The starting design was a 118-residue nanobody (VHH) that lay across the helices of antitermination protein Q, a bacteriophage protein from Salmonella enterica. All structures and effects on binding described here came from computational prediction, and none was measured. Residues were numbered sequentially along each chain rather than by an antibody scheme.

Target sequence: HTYMNHMLICEYLWLQMHDRLRASRKRITDDMTGNLIALAGIMTWNAGQLMSGKENAEIFAPSYAAQEIGVSDKAWWKSYKKHWKFMYDKCAELDLNALEKLMKKI

Starting design: QVQLVETGGGLVQAGGSLRLSCATSGFIGDIFLSGWYRQAPGKERELVASITALGTKLYADSVKGRFTISRDNAKNTISLEMNSLKPDDTAVYYCNIILLFGPNRNNWGQGTQVTVSS

A model of the two together, with the target as the first chain:
């Protein structure tokens, strides 16, 4: 099977998010850690579906992601939507070549 | 039910060392992230150290070079070796694991007190 290793992509997204939070000097709270890792998992599923080449790949929309992690609409729009977009952009930068290099370094 | 039990806390003089241990049980599947947080009086709980499923270790800047996180999957334990302790390290330390899937992904221990005297 040539598709994404779910754990590797999810770890990649979390490490990118961690570096982003540290660069902004924001404290990494326990609430944010759990919620952001859940978002990374959902985004990882989307990336795997999009990279599978399936014409009818099923992906989660942002509204489903907000419901799945259990945050309020206010918290989603105020805080988590920007993190979702950051993770989306990181996945859009991925290709098989870059992912294989990441897998070899781990 | 997921259970995390911290041990190894106590009173130590500045410059001293402690080793915290966290026994984990009662979960199904792989742990995505294991870590230690701390909360000092009047402050928010902060991440101290974490280790990913693939073995990548991350540390708060304030503890880099002094603290080492490790994981023993055979014994289901997560350890934090703390060296060159400072009074500012005084806090309650909490063990945390995050499972990637399932209804109870984010799990916490009860905490262990670490007190560093000058």
């Amino acid at each position: 099977h040539t598709y994404m290793n779910h754990m590797l992509i999810c770890e990649y997204l979390w490490l990118q998010m961690h570096d982003r939070l540290r660069a902004s000097r924001k404290r990494i709270t326990d609430d944010m850690t759990g919620n952001l890792i859940a978002l990374a998992g959902i985004m990882t599923w989307n990336a795997g579906q999009l990279m599978s080449g399936k014409e009818n790949a099923e992906i989660f929309a942002p509204s489903y992601a907000a419901q799945e992690i259990g945050v309020s609409d206010k918290a989603w729009w105020k805080s988590y939507k920007k993190h979702w977009k950051f993770m989306y952009d990181k996945c859009a930068e991925l290709d098989l070549n870059a992912l294989e290099k990441l897998m070899k370094k781990i | 039910q997921v259970q995390l039990v911290e041990t190894g806390g106590g009173l130590v003089q500045a410059g001293g060392s402690l080793r915290l241990s966290c026994a984990t049980s009662g979960f199904i599947g792989d742990i995505f992230l294991s870590g230690w947080y701390r909360q000092a009086p009047g402050k928010e709980r902060e991440l101290v150290a974490s280790i990913t499923a693939l073995g990548t270790k991350l540390y708060a800047d304030s503890v880099k070079g002094r603290f080492t996180i490790s994981r023993d999957n055979a014994k289901n334990t997560i350890s934090l070796e703390m060296n060159s302790l400072k009074p500012d390290d005084t806090a309650v330390y909490y063990c945390n694991i995050i499972l990637l899937f399932g209804p109870n992904r984010n799990n916490w221990g009860q905490g262990t007190q670490v007190t560093v005297s000058s």

In CDR1, F32 rested against target M7, C10, E11, W14 and I37, while L33 shared W14 and I37. CDR2 followed the same helix: T52, T56 and the backbone of L54 hydrogen-bonded to target E11, L54 met L8, and L58 covered L15 and H18. I98 of CDR3 also touched target I37. The framework gathered around target D30, with Y37 and W108 against it and R45 forming a salt bridge. Binder Y37 also hydrogen-bonded to target T33, and binder K64 sat near the like-charged target R22. Each candidate was made from, and compared with, the best design up to that point, called the template.

The first candidate carried L100I, at a CDR3 leucine that only grazed target M7, C10 and I37. The model suggested that this mutation hindered recognition of the target. The variant could not be placed with confidence, so its contacts were unknown. Isoleucine branches closer to the backbone than leucine, which may have suited the loop or the neighbouring surface less well.

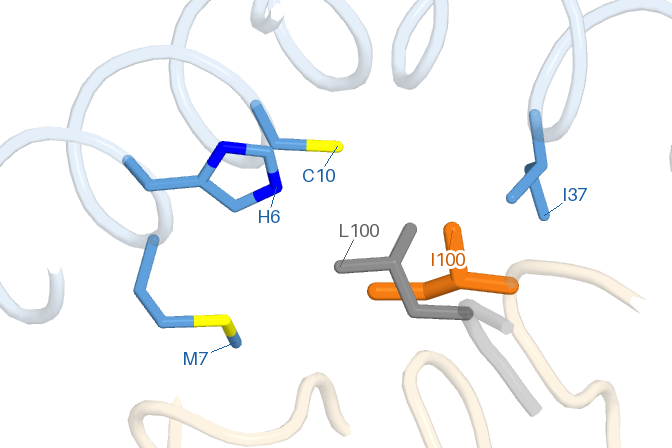
L100I is shown with target H6, M7, C10 and I37, with the old side chain in gray, the new one in orange and target residues in blue. In every panel, a dashed line is a polar contact in that particular model; only those that persist from model to model count as bonds in the text.

L99Y changed the adjacent CDR3 residue, which had no consistent contact with the target. In this variant, the binder's predicted hold was stronger, and it became the template. Y99 did not engage the target either, but framework Y37, E44 and E46 gained contacts with target T33, T29 and R27, respectively. The benefit was probably indirect, perhaps arising from the way CDR3 and the framework settled together.

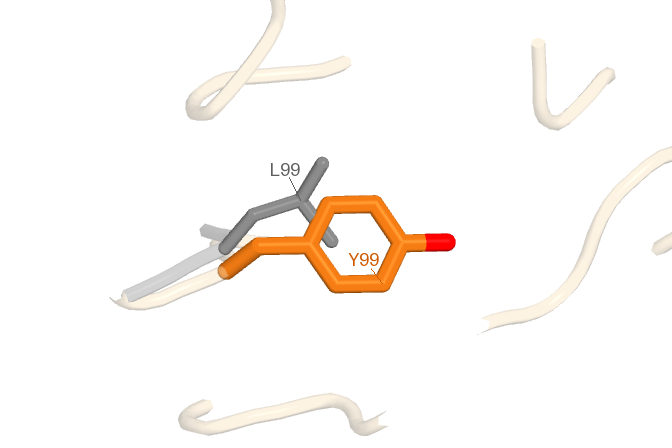
L99Y is shown with no target residue near enough to be drawn.

N104R replaced another CDR3 residue that lacked a regular partner on the target. With it, the target was expected to be held much more tightly, and the mutation was carried forward. R104 hydrogen-bonded to target N35 and the backbone of I69, and lay against A38 and I69. Binder I98 gained target T33, while Y37 lost T33 and L47 lost I28. The long side chain, tipped with hydrogen-bond donors, apparently reached a surface that asparagine could not.

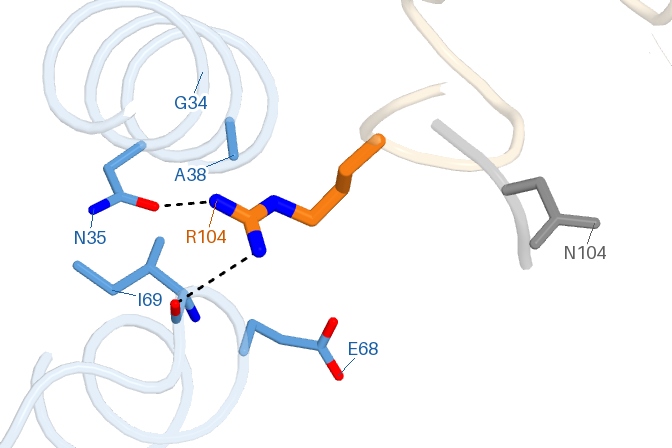
N104R is shown with target G34, N35, A38, E68 and I69, with the old binder laid onto the new pose.

A53D+L100W altered two residues that both touched target M7, with L100 also meeting C10. The predicted effect on binding was a severe impairment. No reliable binding arrangement emerged. A charge beside the nonpolar M7 or a bulky indole in place of leucine could each have been responsible, and this candidate did not separate them.

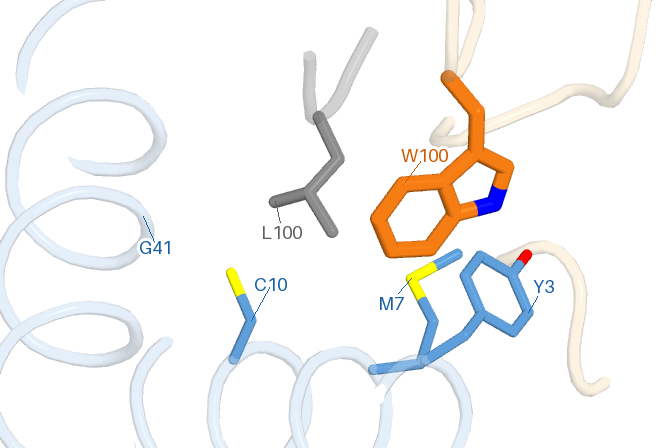
L100W is shown with target Y3, M7, C10 and G41, with the variant laid onto the earlier design's pose.

D30N+R104N neutralized the binder's own D30, a CDR1 residue lying against target Y3, and removed the arginine that reached target N35, A38 and I69. This variant showed reduced binding in the model. N30 stayed on Y3, whereas N104 found no lasting partner. Elsewhere, binder contacts with target L8 and T33 from L54 and I98 were lost, and Y37 and L47 regained theirs with T33 and I28. Loss of the arginine was the likelier cause, given the earlier effect of introducing it, although a contribution from D30N could not be excluded.

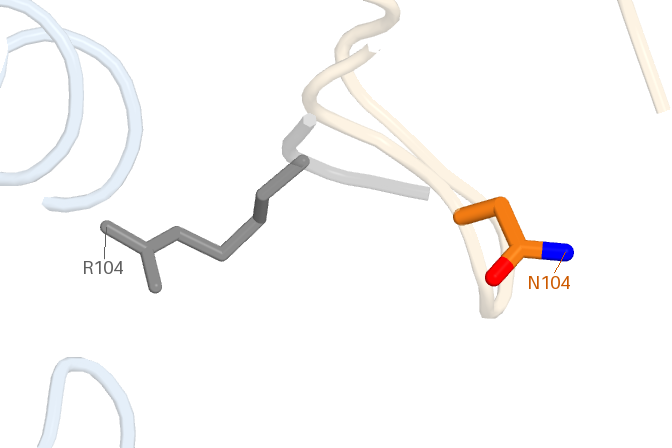
R104N is shown with the old binder laid onto the new pose and no target residue near enough to be drawn.

D30F+R104F put phenylalanine at the same two binder positions, which had contacted target Y3 and the N35, A38 and I69 patch. The model suggested that the pair greatly hindered recognition. It gave no trustworthy placement of the binder. Both mutations exchanged a charged group for a ring unable to form conventional hydrogen bonds, but the loss could not be assigned to either alone.

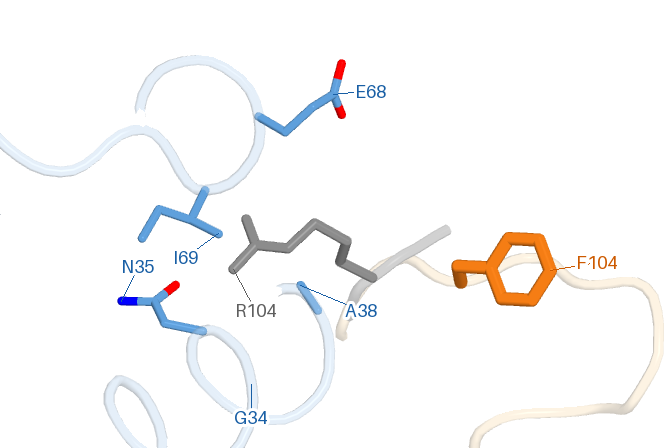
R104F is shown with target G34, N35, A38, E68 and I69, with the variant laid onto the earlier design's pose.

I98H+Y99P changed consecutive CDR3 residues, of which I98 lay against target T33 and I37 and Y99 had no persistent contact. The computed hold on the target was stronger, and this candidate became the template, with proline superseding the earlier tyrosine. H98 kept I37, and P99 brushed it. Binder Y37 recovered target T33, L100 gained H6, and R104 now lay along D31 and G34, forming a salt bridge with D31. Proline restricts the backbone and may have favoured a useful loop shape, but neither mutation was tested separately.

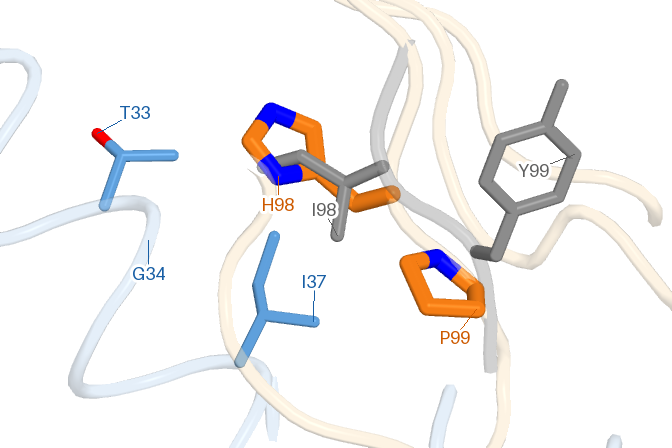
I98H+Y99P is shown with target T33, G34 and I37.

R104N was then introduced alone, removing the arginine that paired with target D31 and touched G34. The target was predicted to be held more weakly. N104 again made no sustained contact, and no other contact changes were noted. This supported a direct contribution from position 104, for which asparagine seemed too short.

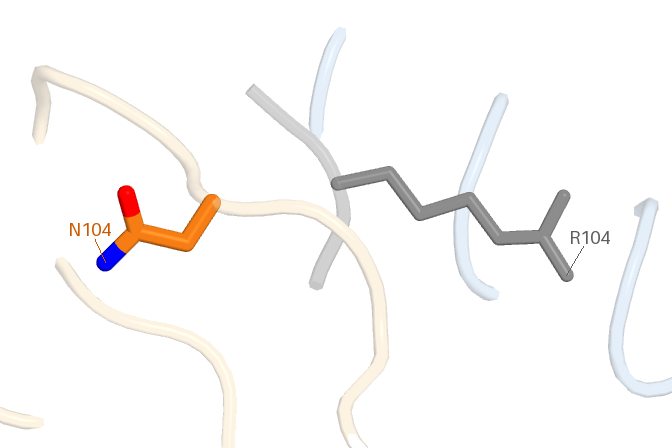
R104N alone is shown with the old binder laid onto the new pose and no target residue within drawing range.

L58Q placed an amide at the CDR2 position covering target L15 and H18. The computed verdict was a large impairment of binding. Q58 kept both neighbours and added hydrogen bonds to target W14 and H18, and binder H98 gained T33. However, framework R45 lost its contact and salt bridge with target D30, and Y37 lost T33. The new hydrogen bonds probably did not repay the burial of a polar group beside L15 and the loosening of the framework contacts.

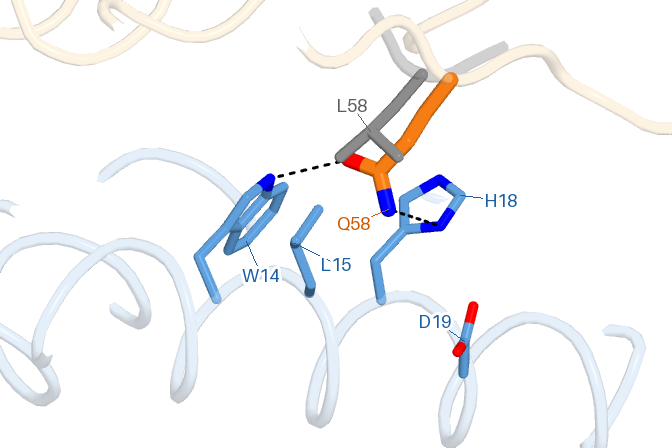
L58Q is shown with target W14, L15, H18 and D19.

T52I+Y59S changed two CDR2 residues: T52 hydrogen-bonded to target E11, and Y59 only skimmed H18 and R22. The variant showed greatly reduced predicted binding. I52 touched E11 and W14 but had no hydroxyl to offer, while S59 just reached H18. Binder H98 gained target T33, but the R45 salt bridge disappeared, as did the contacts of D61 with target R22 and L100 with H6. Depriving the E11 carboxylate of a donor was a plausible cause, although Y59S may also have contributed.

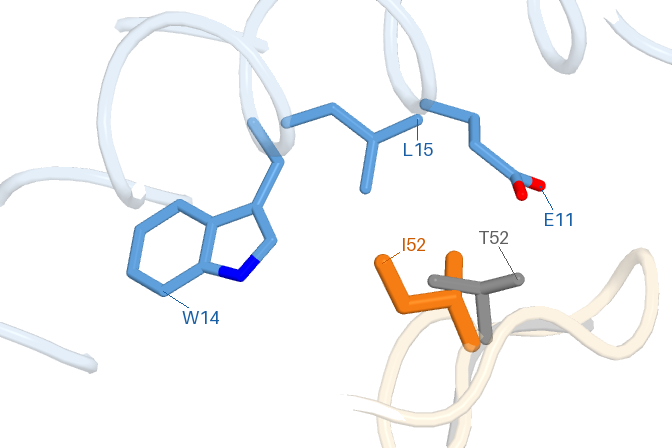
T52I is shown with target E11, W14 and L15.

L54A shortened a CDR2 leucine that rested on target M7, L8 and E11. The model suggested that this strongly hindered recognition. A54 retained only a marginal contact with E11. Binder A53 lost target M7 and F101 lost T44, although binder D30 gained a hydrogen bond to Y3. A methyl group was presumably unable to cover the nonpolar surface formed by M7 and L8.

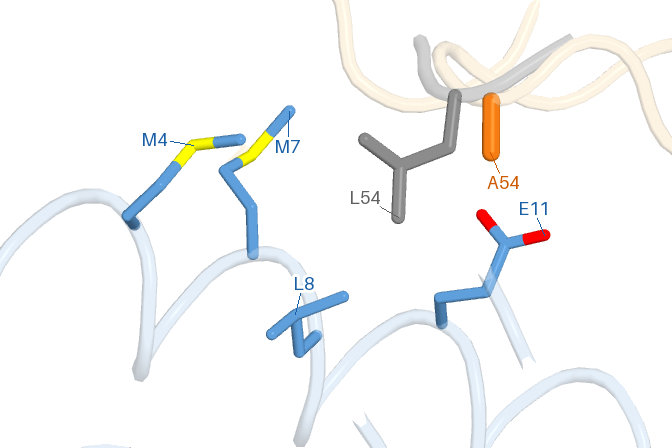
L54A is shown with target M4, M7, L8 and E11.

R104Y exchanged the arginine lying along target D31 and G34 for tyrosine. The binder's predicted hold was about the same, and the template was retained. Y104 hydrogen-bonded to D31 and contacted D31, G34 and N35. A positive charge therefore appeared dispensable if the side chain had enough reach and could donate a hydrogen bond. This was consistent with the asparagine and phenylalanine results, although phenylalanine had been tried only in a pair.

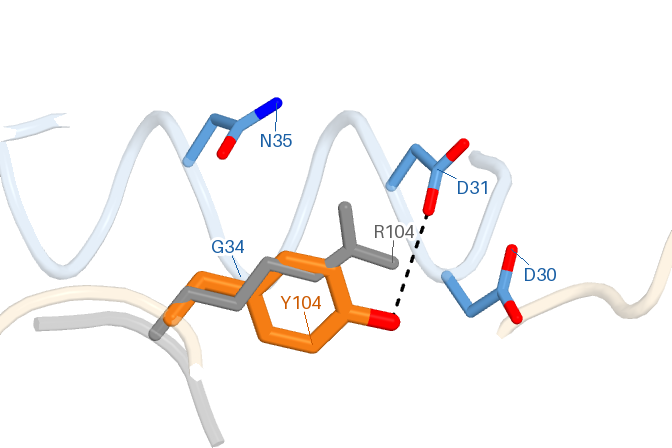
R104Y is shown with target D30, D31, G34 and N35.

Y59W+G102R enlarged two residues at the margins, with Y59 lightly touching target H18 and R22 and the CDR3 glycine lightly touching A38. With both mutations, the target was expected to be held far more weakly. W59 remained peripheral, R102 found no stable partner, and binder R104 lost its packing against target D31. These modest contact changes did not explain so large an effect. Removing glycine may have distorted CDR3, but its role was not isolated.

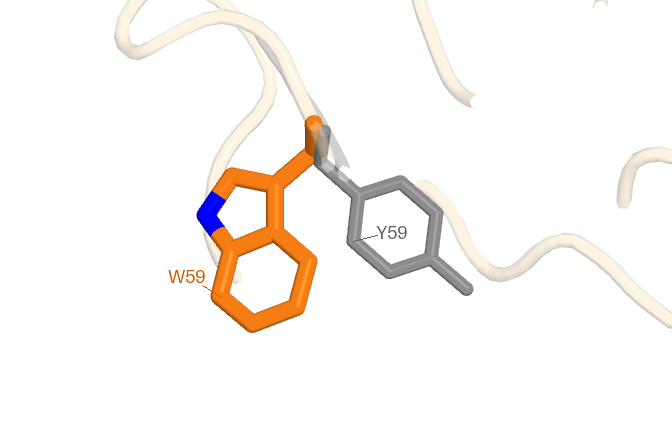
Y59W is shown with no target residue near enough to be drawn.

L54I substituted an isomer for the leucine on target M7, L8 and E11. The predicted result was a marked impairment of binding. I54 kept only E11, while binder F101 lost target T44 and R104 lost its packing against D31. As with alanine, the contacts with M7 and L8 disappeared, suggesting that this site required the shape of leucine as well as its nonpolar bulk.

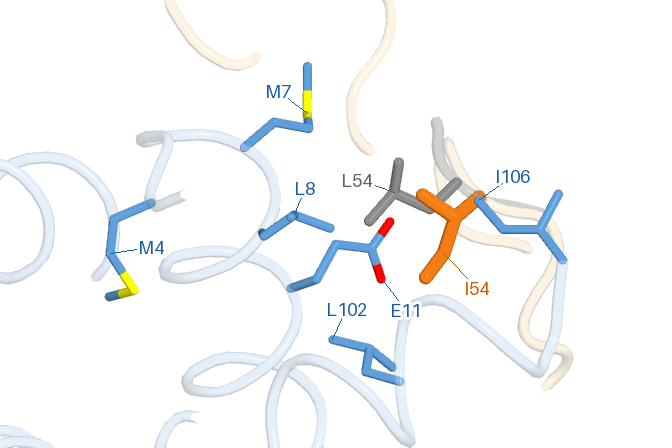
L54I is shown with target M4, M7, L8, E11, L102 and I106.

L58F introduced an aromatic ring in place of the leucine over target L15 and H18. The variant showed sharply reduced binding in the prediction. Its position on the target was too uncertain for contacts to be assigned. Taken with L58Q, the result suggested a site suited to a medium-sized aliphatic side chain and intolerant of both an amide and a larger, rigid ring.

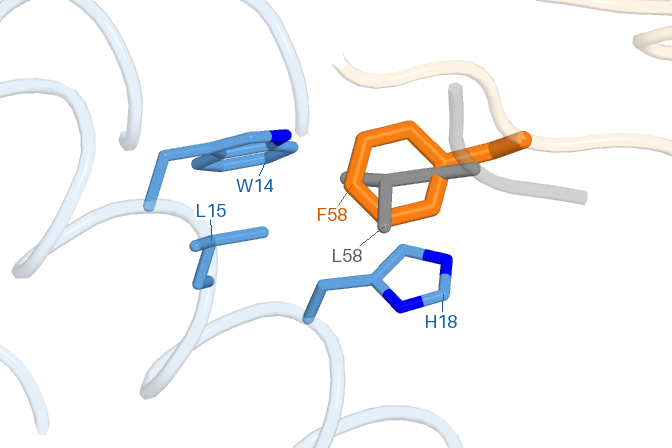
L58F is shown with target W14, L15 and H18.

L33I changed the CDR1 leucine set against target W14 and I37. The model suggested that this mutation hindered recognition. I33 kept both partners, while binder L100 lost target H6 and binder D30 gained a hydrogen bond to Y3. The contacts offered no clear explanation, though the altered branching may have fitted less closely.

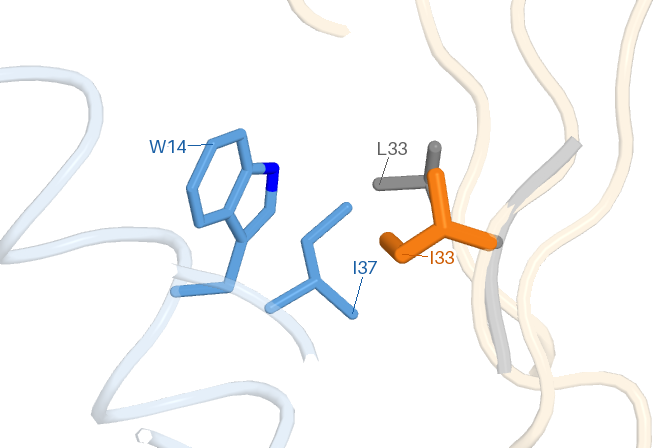
L33I is shown with target W14 and I37.

D30E lengthened the binder's acidic residue beside target Y3 by one methylene group. The computed hold was essentially unchanged, and the mutation was not adopted. E30 still lay against Y3, although binder L100 lost target H6. The position seemed to accept either length of acidic side chain.

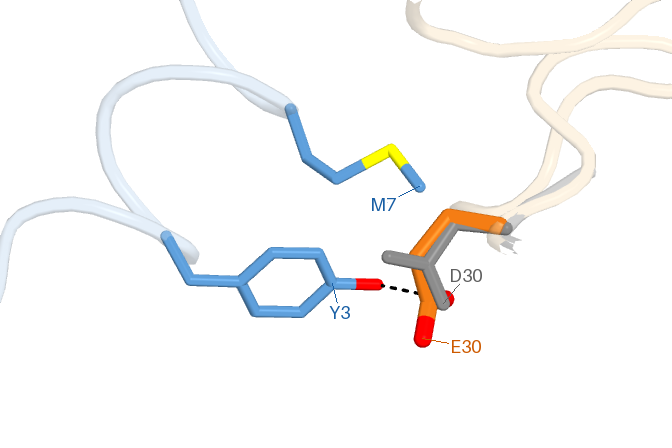
Binder D30E is shown with target Y3 and M7.

F32M+Y59W combined a change to the CDR1 ring that contacted target C10, E11, W14 and I37 with enlargement of the tyrosine skirting H18 and R22. The target was predicted to be held much more weakly. M32 kept C10 and E11 but lost W14 and I37, while W59 stayed marginal. Binder L54 gained a backbone hydrogen bond to target E11 and H98 gained T33, whereas L100 and R104 lost their packing against H6 and D31. Methionine probably filled the hydrophobic site less completely than phenylalanine. However, Y59W had also been present in another strongly impaired candidate and could have shared the responsibility.

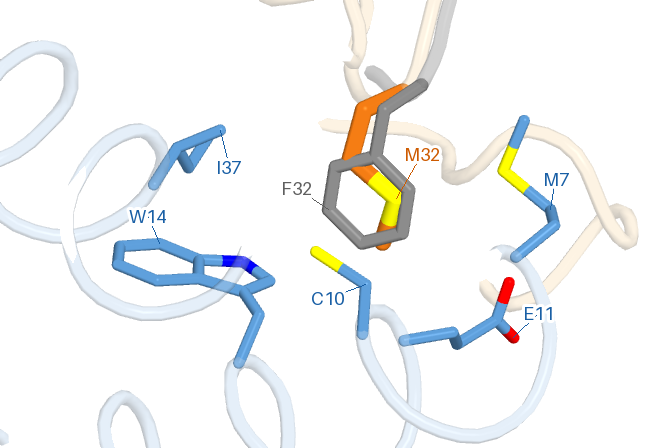
F32M is shown with target M7, C10, E11, W14 and I37.

The best design overall was the template established by I98H+Y99P, which differed from the start by I98H+L99P+N104R. Its interface was modelled with confidence, and its predicted binding was far better than that of the starting design.

Final design: QVQLVETGGGLVQAGGSLRLSCATSGFIGDIFLSGWYRQAPGKERELVASITALGTKLYADSVKGRFTISRDNAKNTISLEMNSLKPDDTAVYYCNIHPLFGPRRNNWGQGTQVTVSS

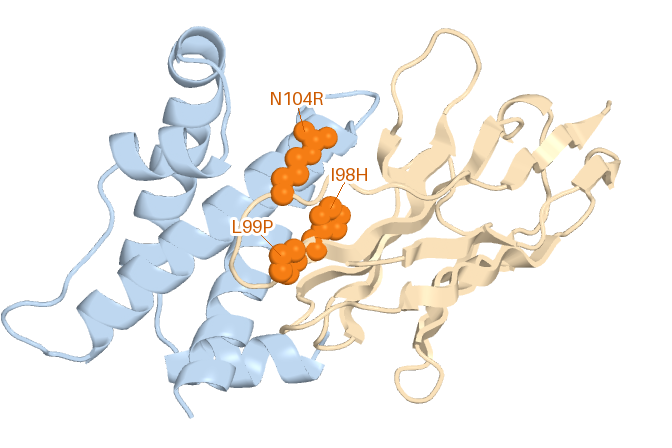
The whole final complex is shown with the target in pale blue, the binder in pale orange and the side chains that differ from the start as orange spheres.

The predictions favoured a binder with closely fitted hydrophobic side chains along the target surface formed by M7, L8, C10, W14, L15 and I37. Leucine was preferred at binder positions 33, 54, 58 and 100, where every substitution made alone reduced predicted binding, most severely at 54 and 58. Phenylalanine at 32 and a small nonpolar residue at 53 also appeared worth keeping, on the weaker evidence of paired mutations. In CDR3, the model favoured histidine and proline together at 98 and 99, in a loop that set L100 against target Y3, H6, M7 and C10, and F101 against H6, G41, T44 and W45.

Around this core, the favoured design supplied partners for the target's charged residues. Binder T52 and T56 offered hydroxyls to E11, and framework R45 and D61 formed salt bridges with target D30 and R22. Position 104 called for a long hydrogen-bond donor near target D31, either arginine or tyrosine, while binder position 30 accepted aspartate or glutamate. The predictions argued against asparagine at 104, shortening L54, placing an amide or aromatic ring at 58, and treating isoleucine as interchangeable with leucine. Less conclusively, they also discouraged removing the T52 hydroxyl or replacing Y59 or G102.